# Reshaping a nanobody interface through side-chain substitutions

The target is a bacterial carboxymuconolactone decarboxylase-like domain-containing protein.

Target sequence: MDKHDSELPKTFVAFSDRFPELQEAHQQLGKALADAGPLDEKSRALVKLGVCVGAGRESALKSHVRRSLELGLTREEIEHALVLGMNSIGFPATVAAWQWAQEALSQK

Starting nanobody, numbered sequentially along the chain: QLQLVESGGGLVQAGGSMRLSCAASGSIPSIYDGWHRQAPGKQRELVAAITYDKISYDDSVKGRFTISRDNTKNTVYLQMNSLKVEDTAVYYCARVVEKEGLYLYWGQGTQVTVSS

Predicted complex (target, then binder):
């Protein structure tokens, strides 16, 4: 309920319409990042999950979990990526991210 | 590269109805689907949006317009009823997807003209 009430997408559209050149540069950066090396889309998605865990960004993490499921990653693969960095970011942050991910994994 | 193609615009008399469609070329799940419009000499404004599961409307169209999404056809609709001359504008669909970041795509626009 409140986890789906984020205004971020509407704010992003308003910002992008106001600053279209910044939005264009942001998109070009995303494409360049995807093309910068050999990782396939599934592997890049798993890396982004790990980054979201480390950054502590709940809404972004949930969005990337949903995206990972659409790409055909399994629950086991997703959960492995979520916990893999525990020895770098610590136990409490990892558990929090894992708990957020359970919400997205239980939604279709 | 995701492409959005609007259809369904044209000329309609005041009080009439029209349905706009926005077909997307990709199947990447959206976090935002919206219809915006731009009347001559005005800034582009939000008409209706679906953000995740929440639907919102501009006050000027509430009760007359309905946004909907068919995920199996990857198409977003805007049903416009009780049209007014003031609804005359170019209508654009917009979609945000989350891939390596937030990607915003706009359609080319479709003209809606409401005659009195």

All structures and binding outcomes here are computed predictions, and none has been measured in an experiment.

## The target surface around Pro9 and Phe12

The first variant makes the substitution Ser56→Asp in the binder's CDR2, and the predicted effect on binding is neutral. Ser56 only grazes target Lys10. Aspartate forms a salt bridge with that lysine, but also brings its negative charge close to target Glu7, so attraction and repulsion may cancel. The starting nanobody remains the template, the best design so far and the one from which the next variant is made.

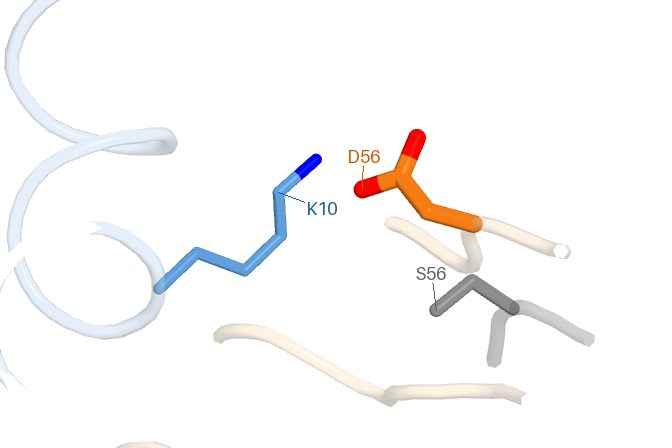
Ser56→Asp beside target Lys10, with the old side chain in gray, the new one in orange and the target in blue. Throughout, dashed lines are the polar contacts of just the one model drawn; the discussion ignores those that don't recur across predictions.

For Tyr32→Trp in CDR1, predicted binding is lower. Tyr32 rests against target Pro9, Lys10 and Val13, a helical surface with plenty of hydrocarbon for a ring to cover. With tryptophan, the binder cannot be placed reliably, so the new contacts are unknown. The larger ring may simply not fit, and the template keeps Tyr32.

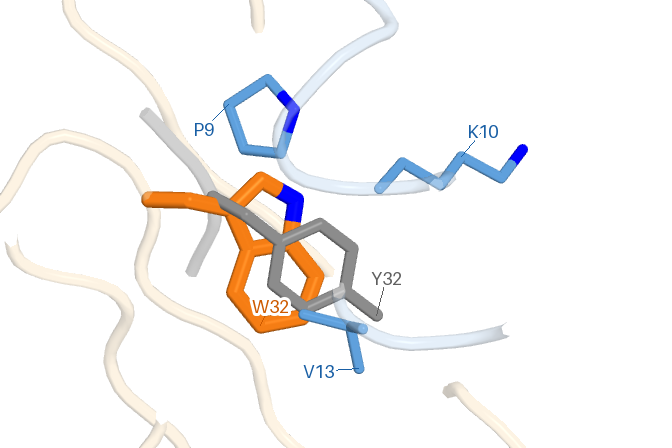
Tyr32→Trp with target Pro9, Lys10 and Val13.

Once Ile28→Leu in CDR1 and Tyr52→Ser in CDR2 are introduced, the modelled interaction stays about the same. Ile28 only brushes target Arg67, while Tyr52 lies against target Pro9, and neither replacement keeps a consistent contact. Binder Glu98 also loses its hold on target His64, and binder Glu100 its backbone hydrogen bond to target Lys48. The contacts do not explain why these losses cost so little. Neither substitution is kept.

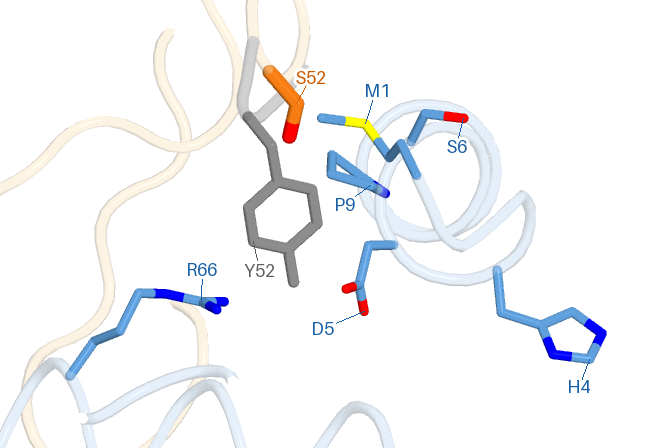
Tyr52→Ser with target Asp5, Ser6, Pro9 and Arg66 among the residues shown.

Tyr32→Gln is evaluated together with Leu104→Gln in CDR3, and the prediction is strongly unfavorable. In the template, Tyr32 covers target Pro9, Lys10 and Val13, while Leu104 sits against target Phe12 and Gln23 and makes a backbone hydrogen bond to target Gln27. The variant yields no trustworthy arrangement of the complex. Two polar amides probably replace this largely hydrophobic packing poorly, though the loss cannot be divided between them. The template stands.

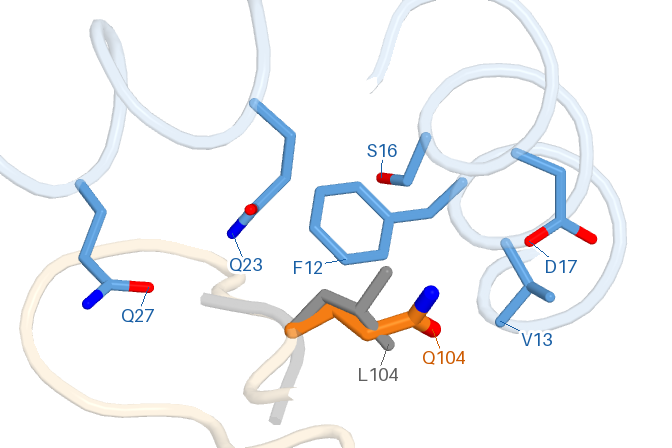
Leu104→Gln near target Phe12, Val13, Gln23 and Gln27.

## CDR3 near target Arg67, and CDR2 near target Lys10

For Lys99→Gly in CDR3, predicted binding is higher. Neither residue does much directly: lysine skims target His64, and glycine skims target Arg67. The neighbouring binder Glu98, however, leaves target His64 and gains a salt bridge with target Arg66. Binder Tyr52 adds packing against target Ser6, while binder Tyr103 loses a hydrogen bond to the backbone of target Lys31.

Glycine allows backbone angles that other residues disfavor, so it may let the loop settle differently. Removing a positive charge near the target's arginines could also help. This variant becomes the template.

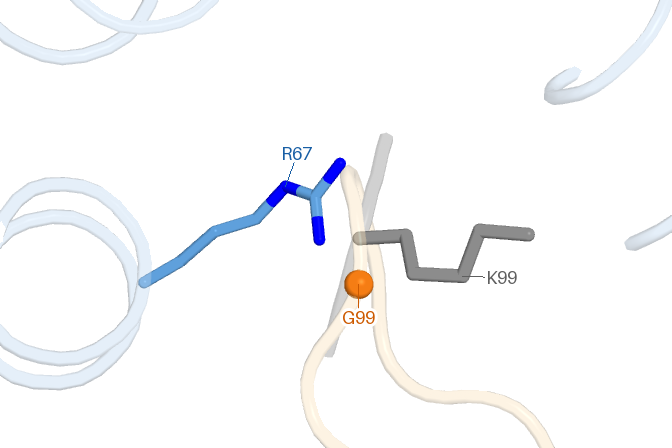
Lys99→Gly beside target Arg67.

With Ile31→Ala in CDR1 and Glu98→Tyr in CDR3, the computed interaction is essentially unaltered. Alanine retains little of the isoleucine's contact with target Pro9. Tyr98 gives up glutamate's hydrogen bond to target Ser63 and salt bridge with target Arg66, but lies against both residues and target Arg67, to which it also makes a backbone hydrogen bond. Binder Tyr52 gains packing with target Asp5, and binder Glu100 with target Gly30 and Ala34. The added packing plausibly offsets the losses. The template is unchanged.

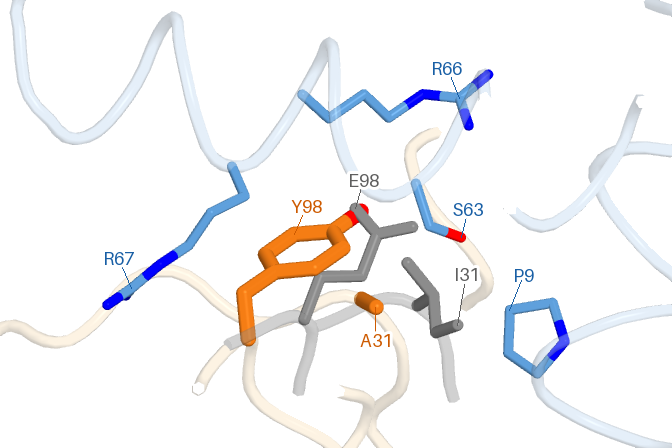
Glu98→Tyr and Ile31→Ala with target Pro9, Ser63, Arg66 and Arg67.

Thr51→Ser in CDR2 is assessed next, and its predicted effect is neutral. Threonine leans on target Pro9. Serine, a methyl group smaller, instead hydrogen bonds to the backbone of target Ser6 and rests against target Lys10. Binder Tyr52 picks up target Asp5, and binder Leu104 picks up target Gln23. Either small hydroxyl side chain seems to suit this position, and the template retains Thr51.

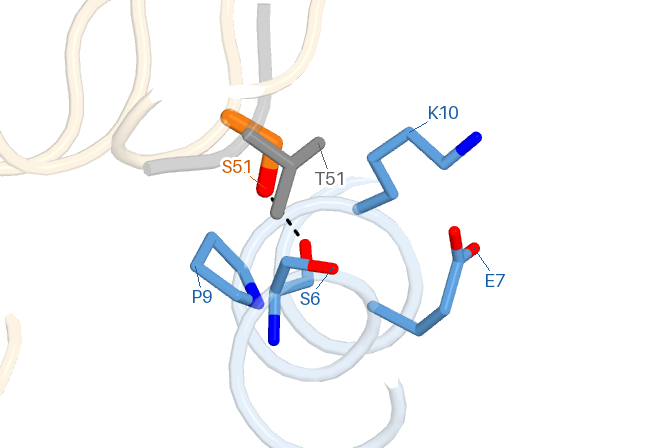
Thr51→Ser with target Ser6, Glu7, Pro9 and Lys10.

For Ile31→Tyr with Ser56→Arg, expected binding is steady. Tyr31 meets target Pro9 as isoleucine does. Ser56 hydrogen bonds to target Lys10 in this template, whereas arginine forms a salt bridge with target Glu7, bonds to the backbone of target Ser6 and lies close to the like charge of Lys10. Binder Lys54 meanwhile loses its own salt bridge with target Glu7.

As with aspartate at position 56, the target's adjacent opposite charges appear to pair each attraction with a repulsion. Neither substitution is carried forward.

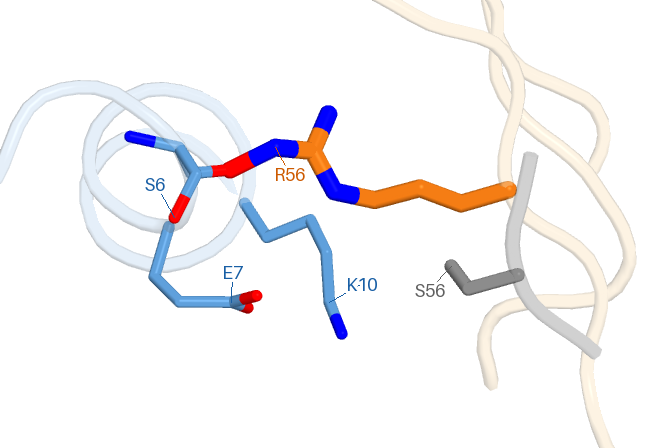
Ser56→Arg with target Ser6, Glu7 and Lys10.

## The CDR3 loop and its neighbours

Once Gly99→Tyr is introduced, the predicted interaction weakens. Glycine makes only glancing contact with target Arg67, and the tyrosine variant is modelled too uncertainly for its contacts to be read. Glycine now compares well with both lysine and tyrosine, suggesting that this position benefits from smallness or backbone freedom. Gly99 stays.

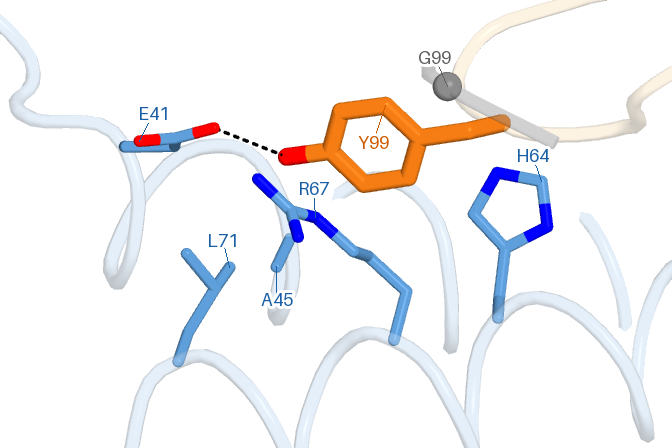
Gly99→Tyr near target Glu41, His64, Arg67 and Leu71.

Glu98→Ser and Tyr103→Asn are evaluated as a pair in CDR3, and the computed verdict is unfavorable. Serine loses the salt bridge with target Arg66 and only grazes target Ser63 and Arg67. Asn103 still contacts target Gln27, as tyrosine does, while binder Tyr52 slips away from target Ser6. The contacts point toward position 98, but this pair alone cannot establish the cause. Both substitutions are set aside.

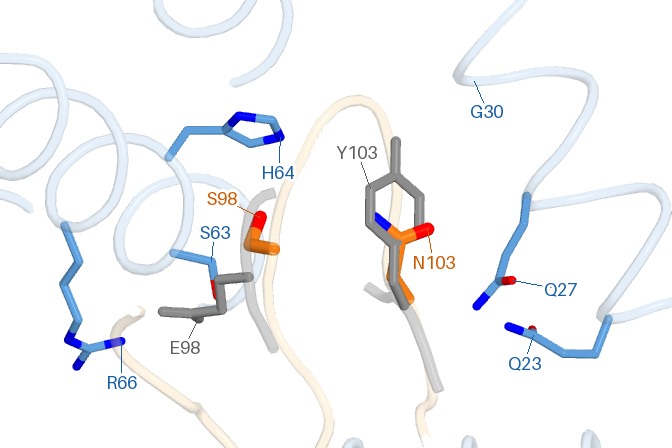
Glu98→Ser and Tyr103→Asn near target Gln23, Gln27, Ser63 and Arg66.

For Tyr32→Gln with Tyr103→Gln, modelled binding is lower. Gln32 keeps target Pro9 but no longer covers target Lys10 or Val13, and Gln103 has only faint contact with target Gln27 and its surroundings. Binder Tyr52 loses target Ser6 and Pro9, and the hydrogen bond from binder Glu98 moves from target Ser63 to His64. New packing by binder Ile31 and Leu46 apparently does not compensate. The result fits a preference for tyrosine at position 32, although either substitution could contribute. The template keeps both rings.

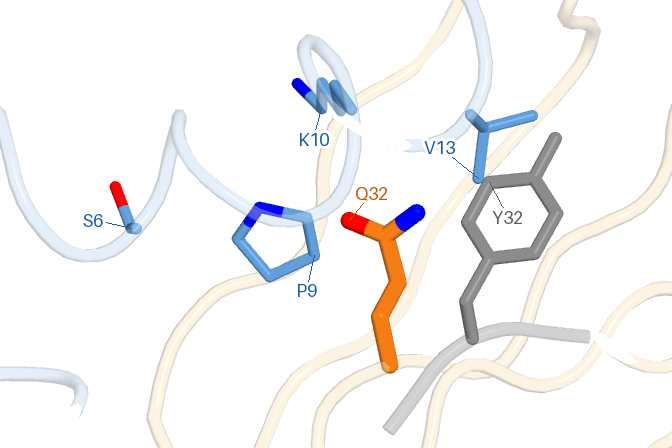
Tyr32→Gln with target Ser6, Pro9, Lys10 and Val13.

When Thr51→Leu in CDR2 and Glu100→Tyr in CDR3 are introduced, the predicted interaction weakens sharply. In the template, Thr51 touches target Pro9, and Glu100 makes a salt bridge with target Arg44 and a backbone hydrogen bond to target Lys48. No dependable binding geometry emerges for the variant. Crowding at position 51, loss of charge at position 100, or both may be responsible, and the pair is dropped.

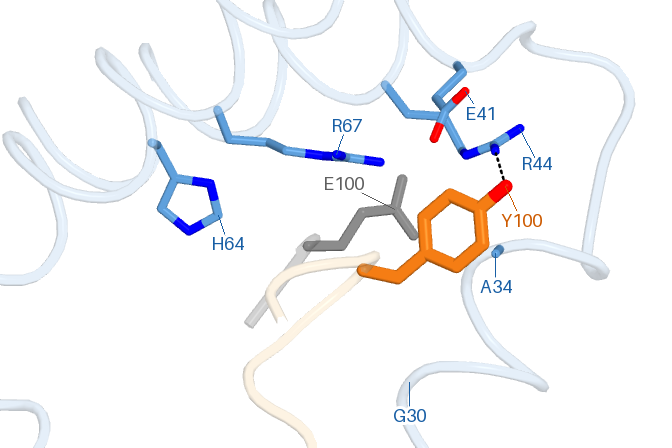
Glu100→Tyr near target Gly30, Ala34, Glu41 and Arg44.

## Around target Ser63 and Arg66

Tyr52→Phe in CDR2 is evaluated alone, and the prediction is favorable. Phenylalanine preserves the ring's packing against target Ser6 and Pro9 and adds contact with target Arg66. Only a hydroxyl is removed, which may let the ring settle against the arginine without partly burying a polar group. Phe52 joins Gly99 in the template.

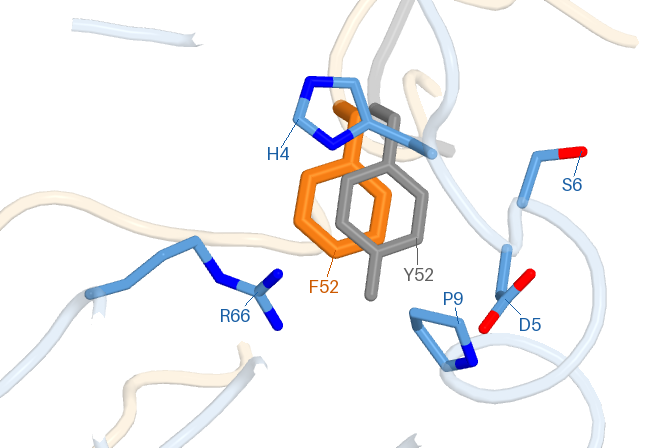
Tyr52→Phe near target Ser6, Pro9 and Arg66.

For Glu98→Asn, predicted binding is much lower. Glutamate lies against target Ser63, hydrogen bonds to it and pairs with the charge of target Arg66. Asparagine makes hydrogen bonds involving backbone atoms with target Ser63 and Arg67, but it is shorter and uncharged and no longer engages Arg66. Those bonds seem a poor exchange for the salt bridge, and Glu98 is retained.

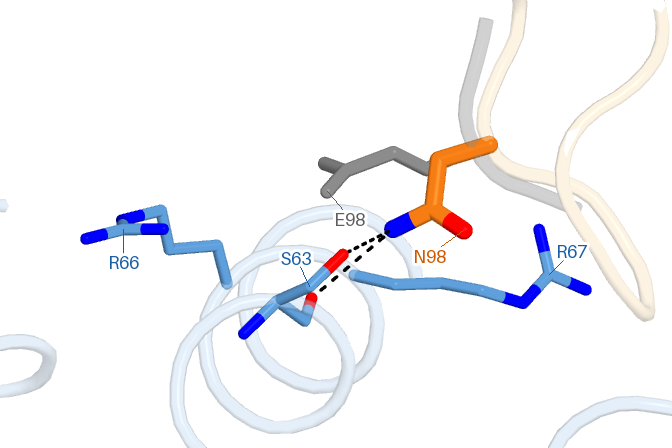
Glu98→Asn with target Ser63, Arg66 and Arg67.

Once Glu98→Ser is introduced by itself, the computed interaction weakens greatly. Serine keeps a hydrogen bond to target Ser63 but loses the packing there and the salt bridge with target Arg66, even as binder Leu104 gains contact with target Gln23. The template again keeps Glu98.

Tyrosine at position 98 also lacks a charge, yet it reaches target Arg66 and is tolerated in the earlier pairing with Ile31→Ala. The likely requirement is therefore to engage that arginine, whether by charge or by packing.

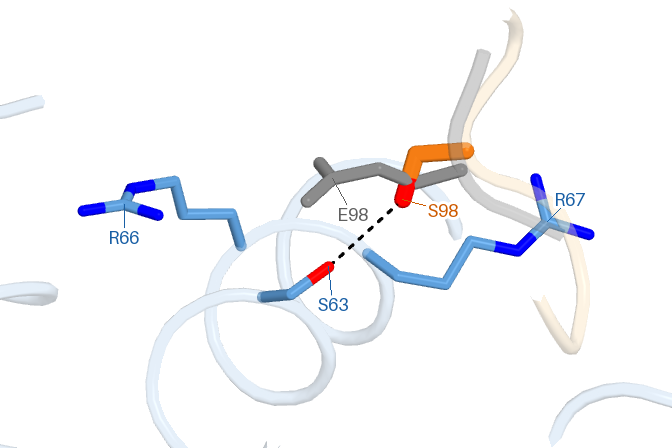
Glu98→Ser with target Ser63, Arg66 and Arg67.

Lys54→Asn in CDR2 and Leu102→Trp in CDR3 are assessed together, and the predicted effect is favorable. Position 54 trades a salt bridge with target Glu7 for a hydrogen bond and packing with target Ser6. Where Leu102 contacts target Phe12, tryptophan spreads across target Leu8, Pro9 and Phe12 and hydrogen bonds to target Ser63. Binder Glu98 also gains packing against target Arg66.

An indole offers a broad nonpolar face and a hydrogen bond donor, which plausibly suits a hydrophobic patch with a serine at its edge. Neither substitution is tested alone, so the credit belongs to the pair, and both enter the template.

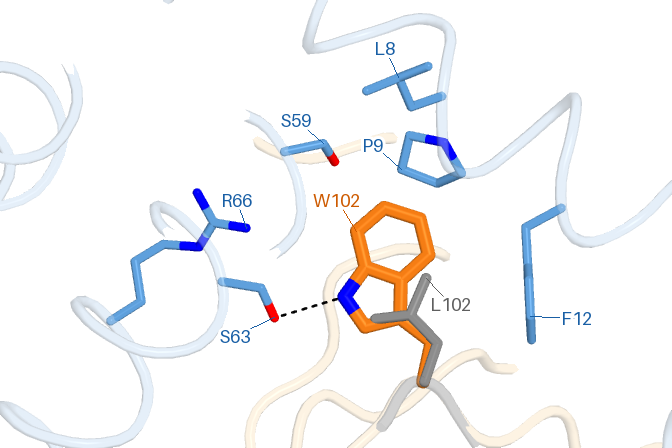
Leu102→Trp near target Leu8, Pro9, Phe12 and Ser63.

For Phe52→Tyr, expected binding is lower. Phe52 now sits against target Met1, Pro9 and Arg66. Tyrosine keeps the first two and adds target Ser6, but replaces the packing against Arg66 with a hydrogen bond. Phenylalanine is thus preferred in two different templates, perhaps because the hydroxyl's new bond does not repay its lost contact with water. Phe52 stays.

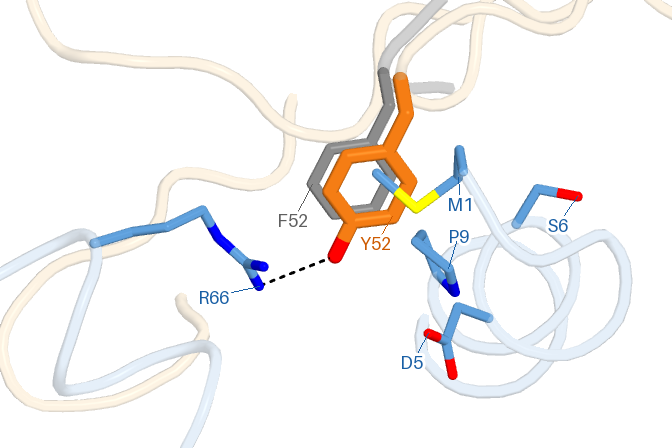
Phe52→Tyr near target Met1, Ser6, Pro9 and Arg66.

## The interface as a whole

The best design carries Tyr52→Phe, Lys54→Asn, Lys99→Gly and Leu102→Trp. It is predicted to bind far better than the starting nanobody, with moderate confidence in the modelled interface.

Final sequence: QLQLVESGGGLVQAGGSMRLSCAASGSIPSIYDGWHRQAPGKQRELVAAITFDNISYDDSVKGRFTISRDNTKNTVYLQMNSLKVEDTAVYYCARVVEGEGWYLYWGQGTQVTVSS

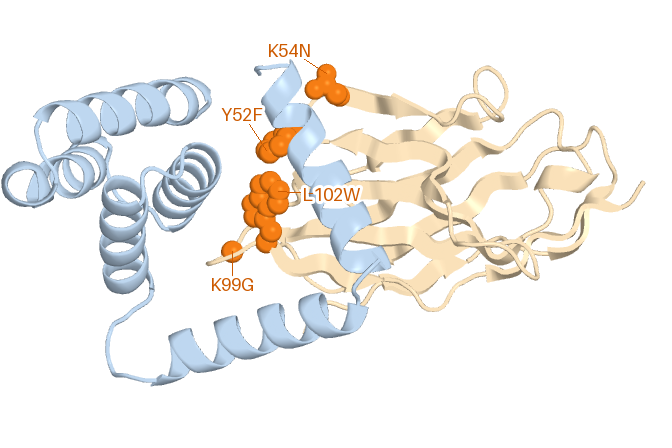
The final complex, with the target in pale blue, the binder in pale orange and the side chains that differ from the start as orange spheres.

The predictions favor a binder that covers the target's Leu8, Pro9, Phe12 and Val13 with well-fitted rings: tyrosine at binder position 32, phenylalanine at 52 and tryptophan at 102, the last supported only together with asparagine at 54. Binder Val96, Leu104 and Trp106 complete this nonpolar surface. Beside it, the predictions favor glutamate at 98 to engage target Ser63 and Arg66, followed by glycine at 99. Salt bridges also join binder Glu100 to target Arg44 and the binder's own framework Arg44 to target Asp17, though neither is tested in isolation.

The predictions disfavor short polar residues at binder position 98, a large side chain at 99, tryptophan at 32 and a hydroxyl on the ring at 52. They also disfavor glutamine at 32 combined with glutamine at 103 or 104, and leucine at 51 combined with tyrosine at 100. Binder positions 28, 31 and 56 tolerate the substitutions tried without predicted gain, and a charge of either sign at 56 appears to offer little beside target Glu7 and Lys10.